# Gripping the strands of an ABM domain with a minibinder

A β-strand offers backbone hydrogen bonds to any partner that lines up with it, but those bonds say little about which partner it should be. At this site, on an ABM domain-containing protein from a Poribacteria bacterium, the side chains have a mixed surface to match, with aromatic and aliphatic groups lying close to acidic and basic ones.

Target sequence: MSQYGTFYVVTAKHGVRPNRLKKFLLTEWFTALQSASGCLDVELWESQRSRGRYLVCELWESQEIYLQNSEKLWNEEKKDVFEKLNLYGTIQSN

Starting binder, 89 residues: MADERYRMPVLIEDDPAGRVRISLDFPAGSEEDARLVVRYLKEKRAELEARFGGRPVEIVPTSAYLRAVYRSVSANPELRRVASTRRRR

All structures here are models, and every shift in binding comes from calculation, not experiment. Each round alters the reference, meaning the best design so far, and is compared with it. The changes are always in the binder.

## The paired strands and their flanks

At the start, the binder's first strand pairs with target Gln3, Gly5 and Phe7, and its fourth with the stretch from target Val42 to Gln48. Its first helix lies against the target's strands.

Round 1 puts aspartate in place of Glu4, isoleucine in place of Val10 and phenylalanine in place of Leu79. Predicted binding is weaker. In the reference, Glu4 hydrogen-bonds to target Tyr66, Val10 rests on target Gly5 and Phe7, and Leu79 meets target Trp45 and Leu55. Shorter reach or added bulk could upset these fits, but the variant cannot be placed reliably enough to tell.

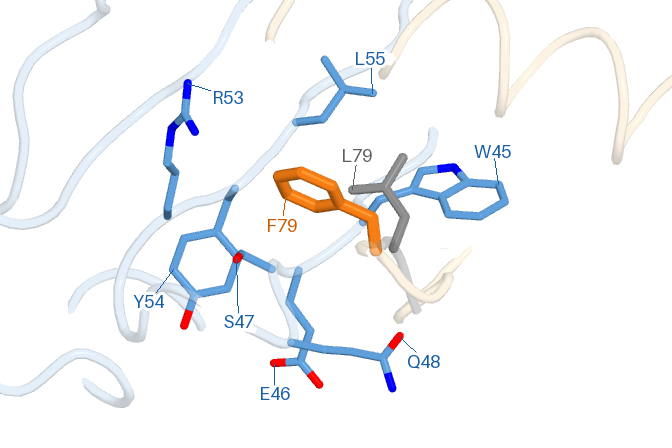
Phenylalanine in place of Leu79 near target Trp45 and Leu55, with the old side chain gray, the new one orange and target residues blue. Each close-up shows one of several predicted models, with close polar atoms joined by dashes; the text goes by what most predictions agree on, which may be fewer bonds.

Round 2 tries aspartate in place of Ser84, and computed binding stays about level. The serine hydrogen-bonds to target Asp41 and Glu43, whereas aspartate loses those bonds and brings its negative charge close to Glu43. Binder Arg87 also gives up bonds to the target backbone. The contacts suggest a penalty that does not appear, and the serine stays.

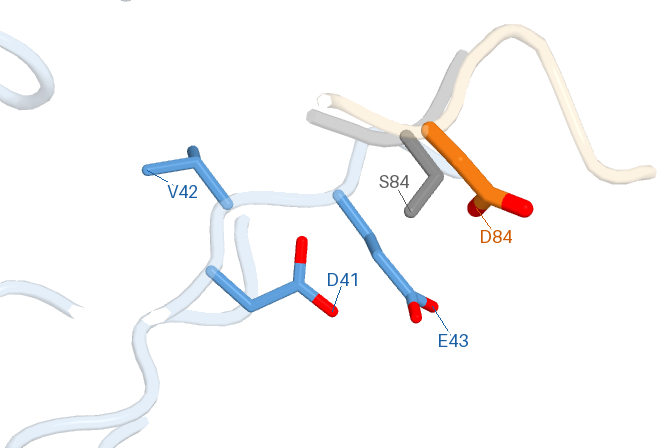
Aspartate in place of Ser84, beside target Asp41 and Glu43.

With tyrosine in place of Pro9, round 3 leaves predicted binding essentially unchanged. Either ring leans on target Tyr4, and the larger one finds no new partner. The reference keeps its proline.

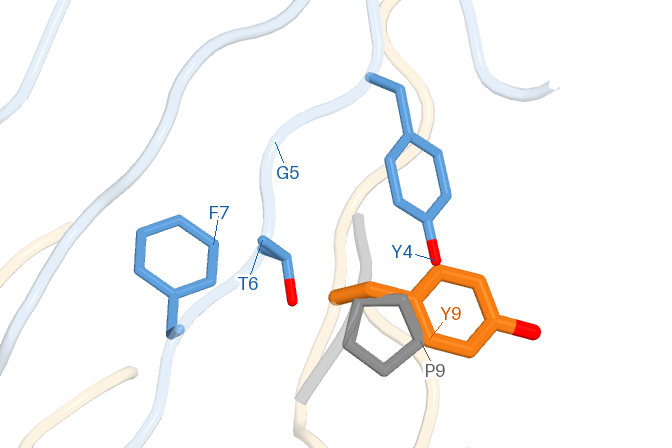
Tyrosine in place of Pro9, with target Tyr4 through Phe7.

Round 4 combines phenylalanine in place of Leu11, serine in place of Glu13 and phenylalanine in place of Glu32, for a predicted loss. Leu11 originally contacts target Ser2, which Glu13 only grazes, while Glu32 hydrogen-bonds to target Ser50 and lies against Arg53. Aromatic rings may suit these polar surroundings poorly, though the new complex is too uncertain to show it.

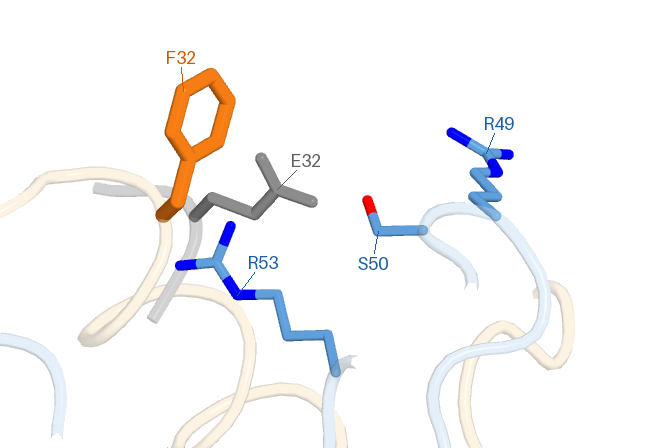
Phenylalanine in place of Glu32, near target Arg49, Ser50 and Arg53.

In round 5, aspartate in place of Glu13, alanine in place of Arg51 and isoleucine in place of Val82 send computed binding sharply down. No dependable arrangement emerges. Glu13 has little contact to lose, but Arg51 forms a salt bridge with target Asp41, and Val82 nestles among target Lys22, Leu26, Leu44, Trp45 and Glu46. Losing the bridge and crowding that niche are both plausible causes.

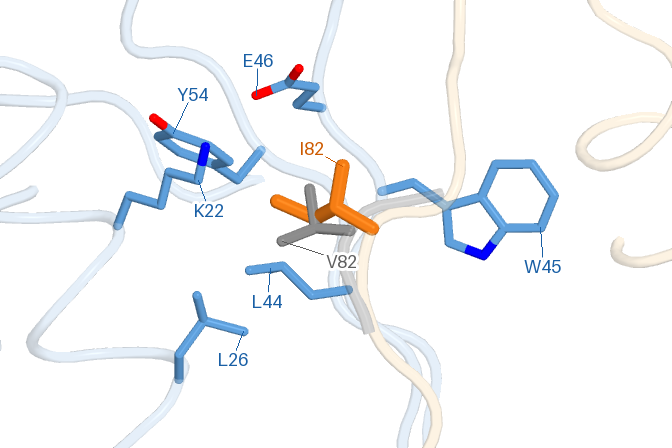
Isoleucine in place of Val82, among target Lys22, Leu26, Leu44 and Trp45.

## The N-terminal loop and the fourth strand

Round 6 places alanine in place of Arg7 and comes out ahead in the prediction. The arginine lies along target Thr6, Tyr8 and Tyr66 and forms a salt bridge with Glu58, while alanine only brushes Thr6 and Phe7. Lost contacts do not explain a gain, though confining a long, charged side chain may carry its own cost. The Ala7 design becomes the reference.

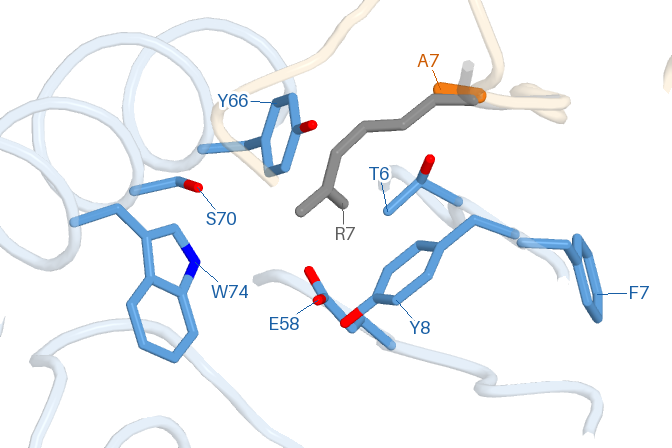
Alanine in place of Arg7, near target Thr6, Tyr8, Glu58 and Tyr66.

Round 7 brings leucine in place of Met8, histidine in place of Pro9 and valine in place of Thr85, with no clear shift in predicted binding. Leucine preserves the pairing with target Phe7, and histidine adds a hydrogen bond to target Tyr4. Valine keeps threonine's contacts with target Phe30 and Gln34 and its backbone pairing with Val42, losing only the hydroxyl's bond. None is carried forward.

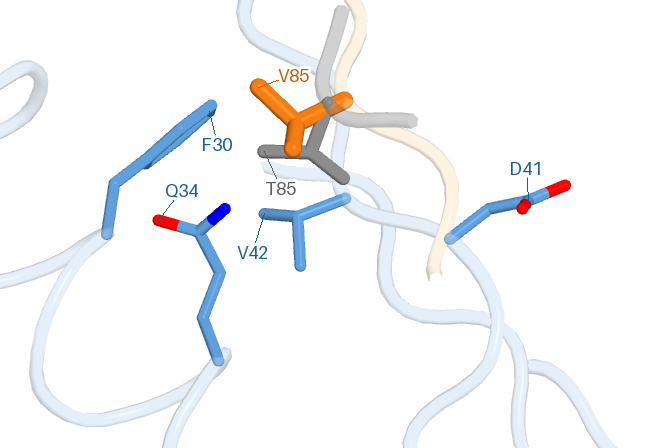
Valine in place of Thr85, beside target Phe30, Gln34 and Val42.

Round 8 has alanine in place of Val82 and glutamate in place of Arg87, and predicted binding weakens. Alanine still pairs with and touches target Leu44 but no longer reaches Lys22, Leu26, Trp45 or Glu46. Glutamate drops the arginine's contact with target Leu40. An underfilled niche is a reasonable suspect, although neither change is tested alone.

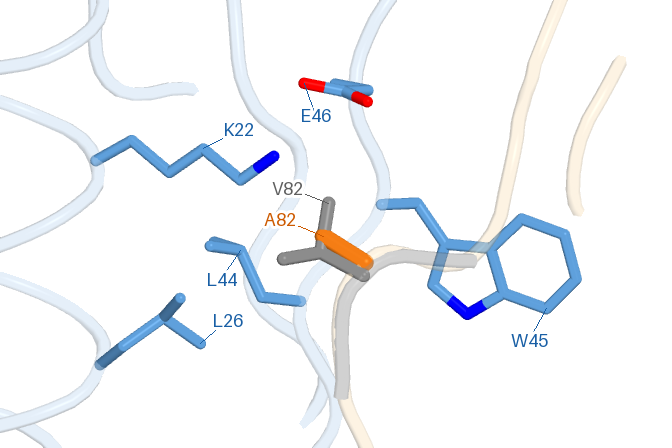
Alanine in place of Val82, among target Lys22, Leu26, Leu44, Trp45 and Glu46.

Glycine in place of Tyr6, alanine in place of Arg67 and valine in place of Thr85 make up round 9, which falls behind in the prediction. Glycine gives up the ring's packing against target Ile91 and Gln92, and Val85 sits as it does in round 7. Position 67, in the binder's second helix, has no lasting target contact with either residue, so any effect there is probably indirect. The cause remains unassigned.

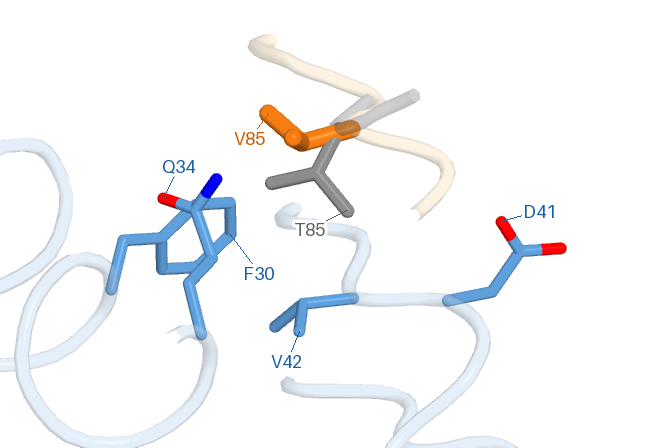
Valine in place of Thr85, with target Phe30, Gln34, Asp41 and Val42.

## The helix across the target's strands

Round 10 sets arginine in place of Ala7, histidine in place of Tyr40 and histidine in place of Glu47. Computed binding goes up. Arg7 regains its salt bridge with target Glu58 and hydrogen-bonds to Tyr66. The smaller His40 keeps target Trp45 and Leu55 but loses Phe7, Cys57 and Glu43. His47 makes no persistent contact, yet it removes a negative charge from beside target Glu43. Since alanine at position 7 does better in round 6, this relief is an attractive explanation, but it is not isolated. All three enter the reference.

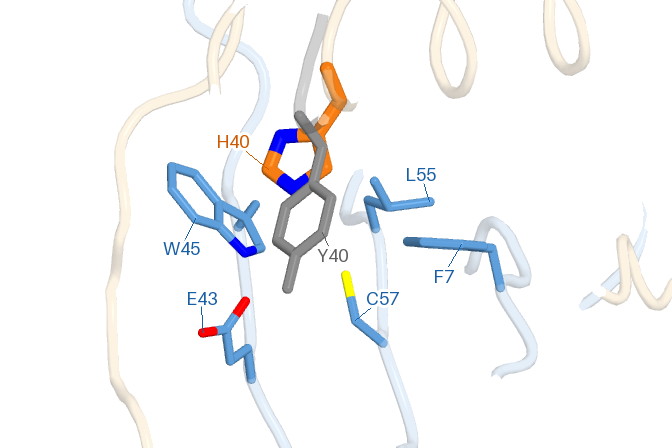
Histidine in place of Tyr40, with target Phe7, Glu43, Trp45, Leu55 and Cys57.

A predicted loss follows in round 11 from methionine in place of Leu11 and aspartate in place of Glu32. Methionine shifts the contact from target Ser2 to Tyr4. Aspartate, one carbon shorter than glutamate, loses the salt bridge to target Arg53 and hardly reaches that residue. Either difference could matter.

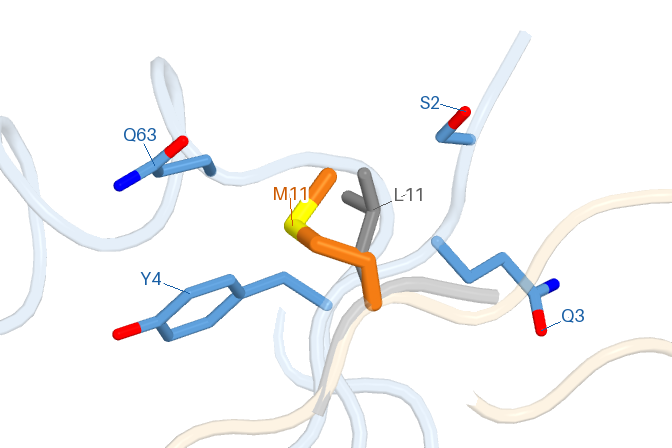
Methionine in place of Leu11, near target Ser2, Gln3 and Tyr4.

Round 12 uses asparagine in place of Asp3, tyrosine in place of His40 and valine in place of Thr85, and predicted binding is stronger. The tyrosine again spans target Phe7, Trp45, Leu55 and Cys57, with a hydrogen bond to Glu43. A ring tipped with a hydroxyl suits a nonpolar patch bordered by an acid. Binder His47 now bonds to target Glu43 too. Val85 retains target Phe30 and Gln34, and Asn3 has no settled partner. Tyrosine offers the clearest rationale, but the three are carried forward together.

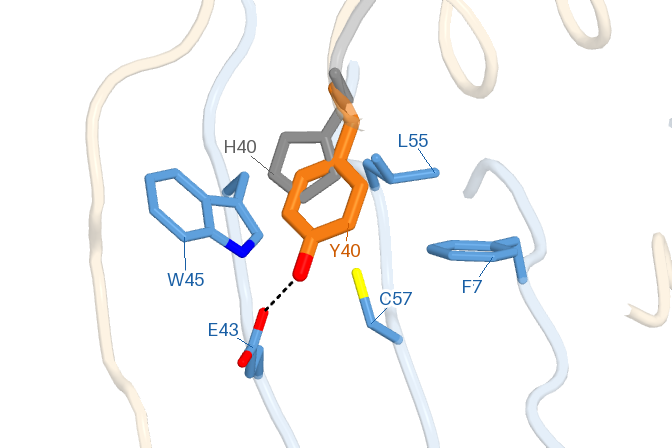
Tyrosine in place of His40, with target Phe7, Glu43, Trp45, Leu55 and Cys57.

## The first strand and its neighbours

For round 13, the changes are leucine in place of Met8, histidine in place of Pro9 and alanine in place of Glu32. Computed binding goes down. Leu8 touches target Phe7 but loses the backbone pairing, and His9 leaves target Tyr4, suggesting that the strand has slipped. Ala32 keeps a backbone bond to target Arg53 without the side-chain contact.

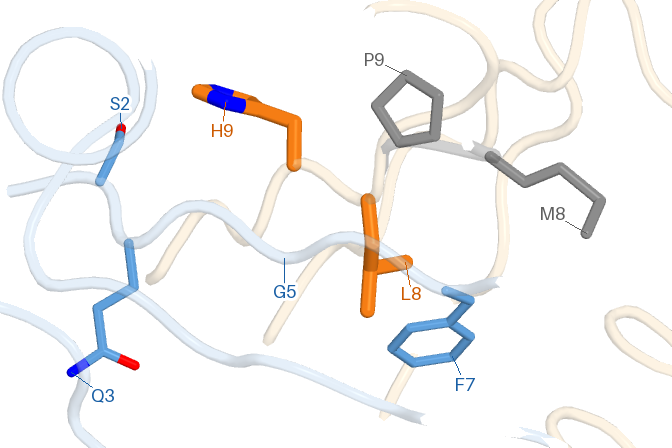
Leucine in place of Met8 and histidine in place of Pro9 near target Gln3, Gly5 and Phe7, with the old binder laid onto the new pose.

Round 14 pairs histidine in place of Pro9 with asparagine in place of Lys44, and the predicted loss is large. Histidine hydrogen-bonds to target Tyr4 and Thr6 and reaches Tyr66, while asparagine touches target Trp45 just as lysine does. Elsewhere, binder Leu36 loses target Val9 and binder His47 loses Trp45. The helix may be seated less well, but these contacts hardly account for so large a drop.

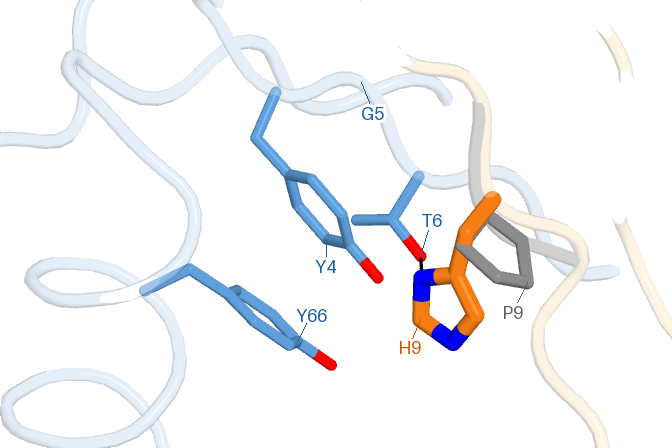
Histidine in place of Pro9, near target Tyr4, Thr6 and Tyr66.

Round 15 isolates leucine in place of Met8, and computed binding holds roughly steady. Both hydrophobic side chains rest on target Phe7 with the backbone pairing intact. Leucine alone therefore seems insufficient to explain round 13. Methionine remains.

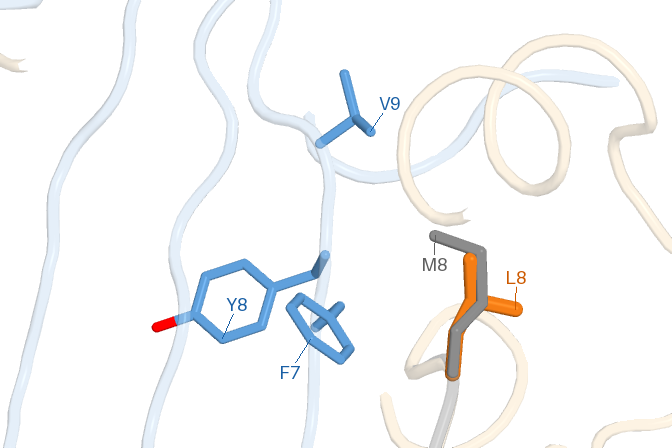
Leucine in place of Met8, beside target Phe7, Tyr8 and Val9.

Round 16 introduces serine in place of Met1, methionine in place of Tyr6 and aspartate in place of Val37. Predicted binding is much weaker. In the reference, Met1 meets target Trp74 and Phe82, Tyr6 meets target Ile91, Gln92 and Ser93, and Val37 covers target Phe7. Burying a carboxylate against that ring would be costly, but with the variant's position unresolved this remains an inference.

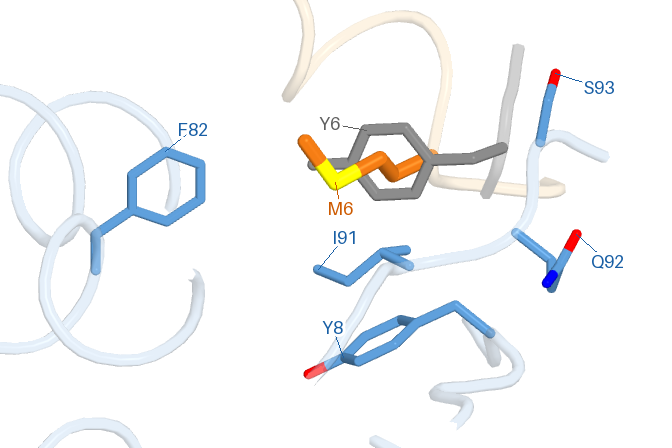
Methionine in place of Tyr6, near target Ile91, Gln92 and Ser93.

## The helix ends and the adjoining loops

In round 17, alanine in place of Glu32 makes little difference to predicted binding. The backbone bond to target Arg53 survives, so the glutamate side chain appears dispensable here. This casts doubt on the lost salt bridge as the cause in round 11. It also points to His9 or the combination in round 13, although His9 is tolerated on an earlier reference in round 7. Glu32 stays.

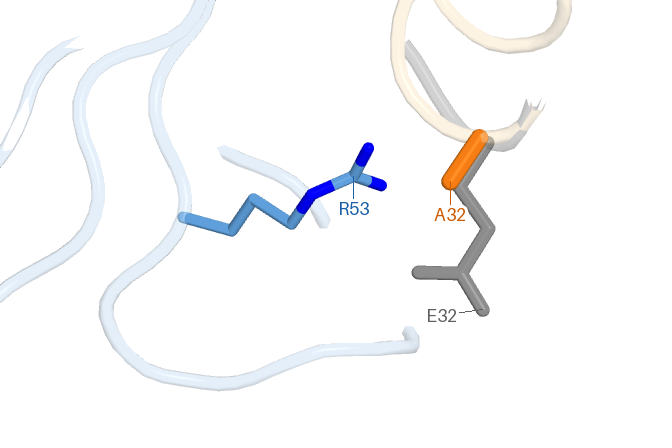
Alanine in place of Glu32, beside target Arg53.

Tyrosine in place of Phe52, in the loop after the first helix, leaves round 18 behind in the prediction. The ring moves from target Leu59 to target Met1 and Gln3, hydrogen-bonding to the latter. Meanwhile binder His47 loses target Glu43 and binder Leu36 loses target Val9. The hydroxyl seems to gain a polar partner at the expense of the helix's fit.

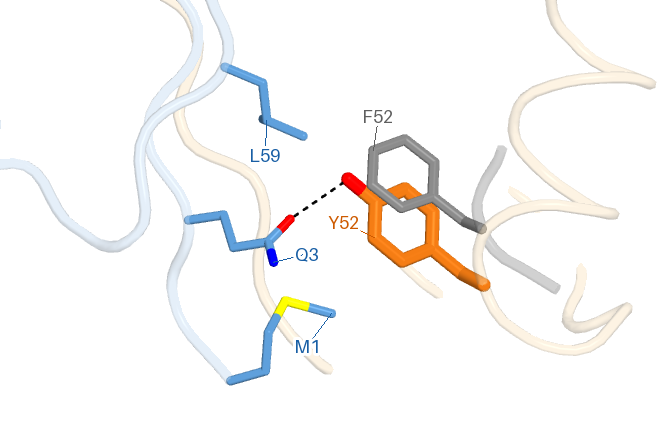
Tyrosine in place of Phe52, with target Met1, Gln3 and Leu59.

Round 19 takes glycine in place of Tyr6 and alanine in place of Val10, yielding a predicted gain. Glycine only skims target Ile91, Gln92 and their neighbours, and alanine keeps the backbone bond to target Gly5 while shedding valine's packing against Gly5 and Phe7. New contacts join binder Ala2 to target Phe82, Asn3 to target Trp74, and Ser30 to target Gln92. Less bulk may let the loops settle differently, but Gly6 also features in the loss of round 9, so it cannot be called helpful alone. Both changes are kept.

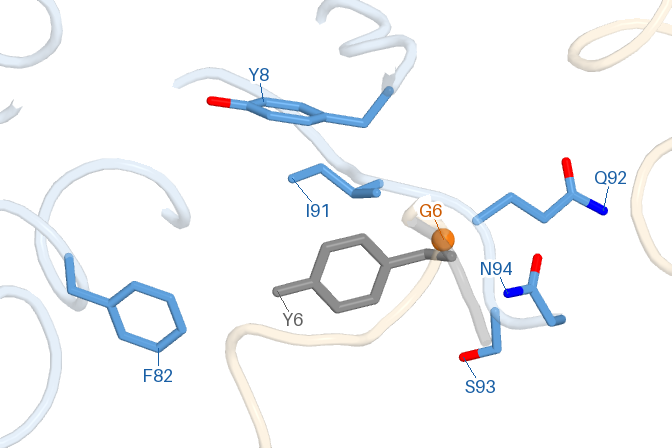
Glycine in place of Tyr6, near target Tyr8, Ile91, Gln92 and Asn94.

## The complex as a whole

The design from round 19 is the best overall, with a confidently modelled interface and much stronger predicted binding than the start. It differs by Asn3, Gly6, Ala10, His47 and Val85.

Final binder: MANERGRMPALIEDDPAGRVRISLDFPAGSEEDARLVVRYLKEKRAHLEARFGGRPVEIVPTSAYLRAVYRSVSANPELRRVASVRRRR

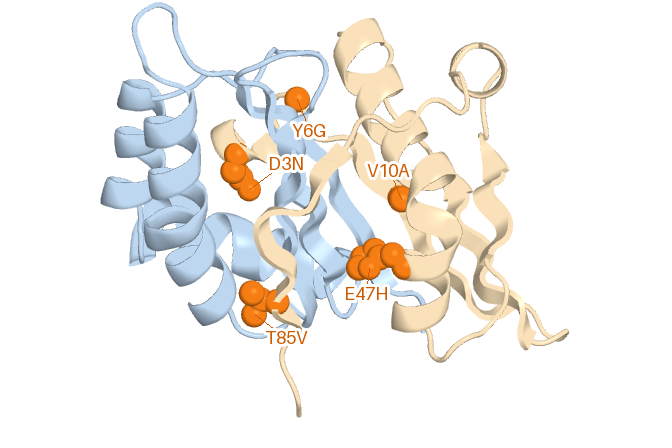
The whole final complex, with the target pale blue, the binder pale orange and the side chains that differ from the start as orange spheres.

The predictions favor a binder that pairs with the target along two strands: binder positions 8, 10 and 12 against target Phe7, Gly5 and Gln3, and positions 80, 82, 83 and 85 against target Glu46, Leu44 and Val42. Position 8 accepts methionine or leucine, position 10 can be as small as alanine, and proline is the safer choice at 9. Valine fits position 82, where both a larger and a smaller residue appear in losing combinations, and also suits position 85 beside target Phe30.

Between the strands, the favored helix covers target Phe7 and Trp45 with Val37 and Tyr40, followed by Phe52 against target Leu59. It meets the target's acidic Asp41 and Glu43 with Arg51 and His47, while binder Asp33 answers target Arg53.

The predictions argue against a hydroxyl on Phe52 and, less directly, against an acid at position 37 or 47 and extra bulk at position 10. They give no reason to add hydrogen bonds or salt bridges for their own sake, since several come with no gain and others are lost at no apparent cost.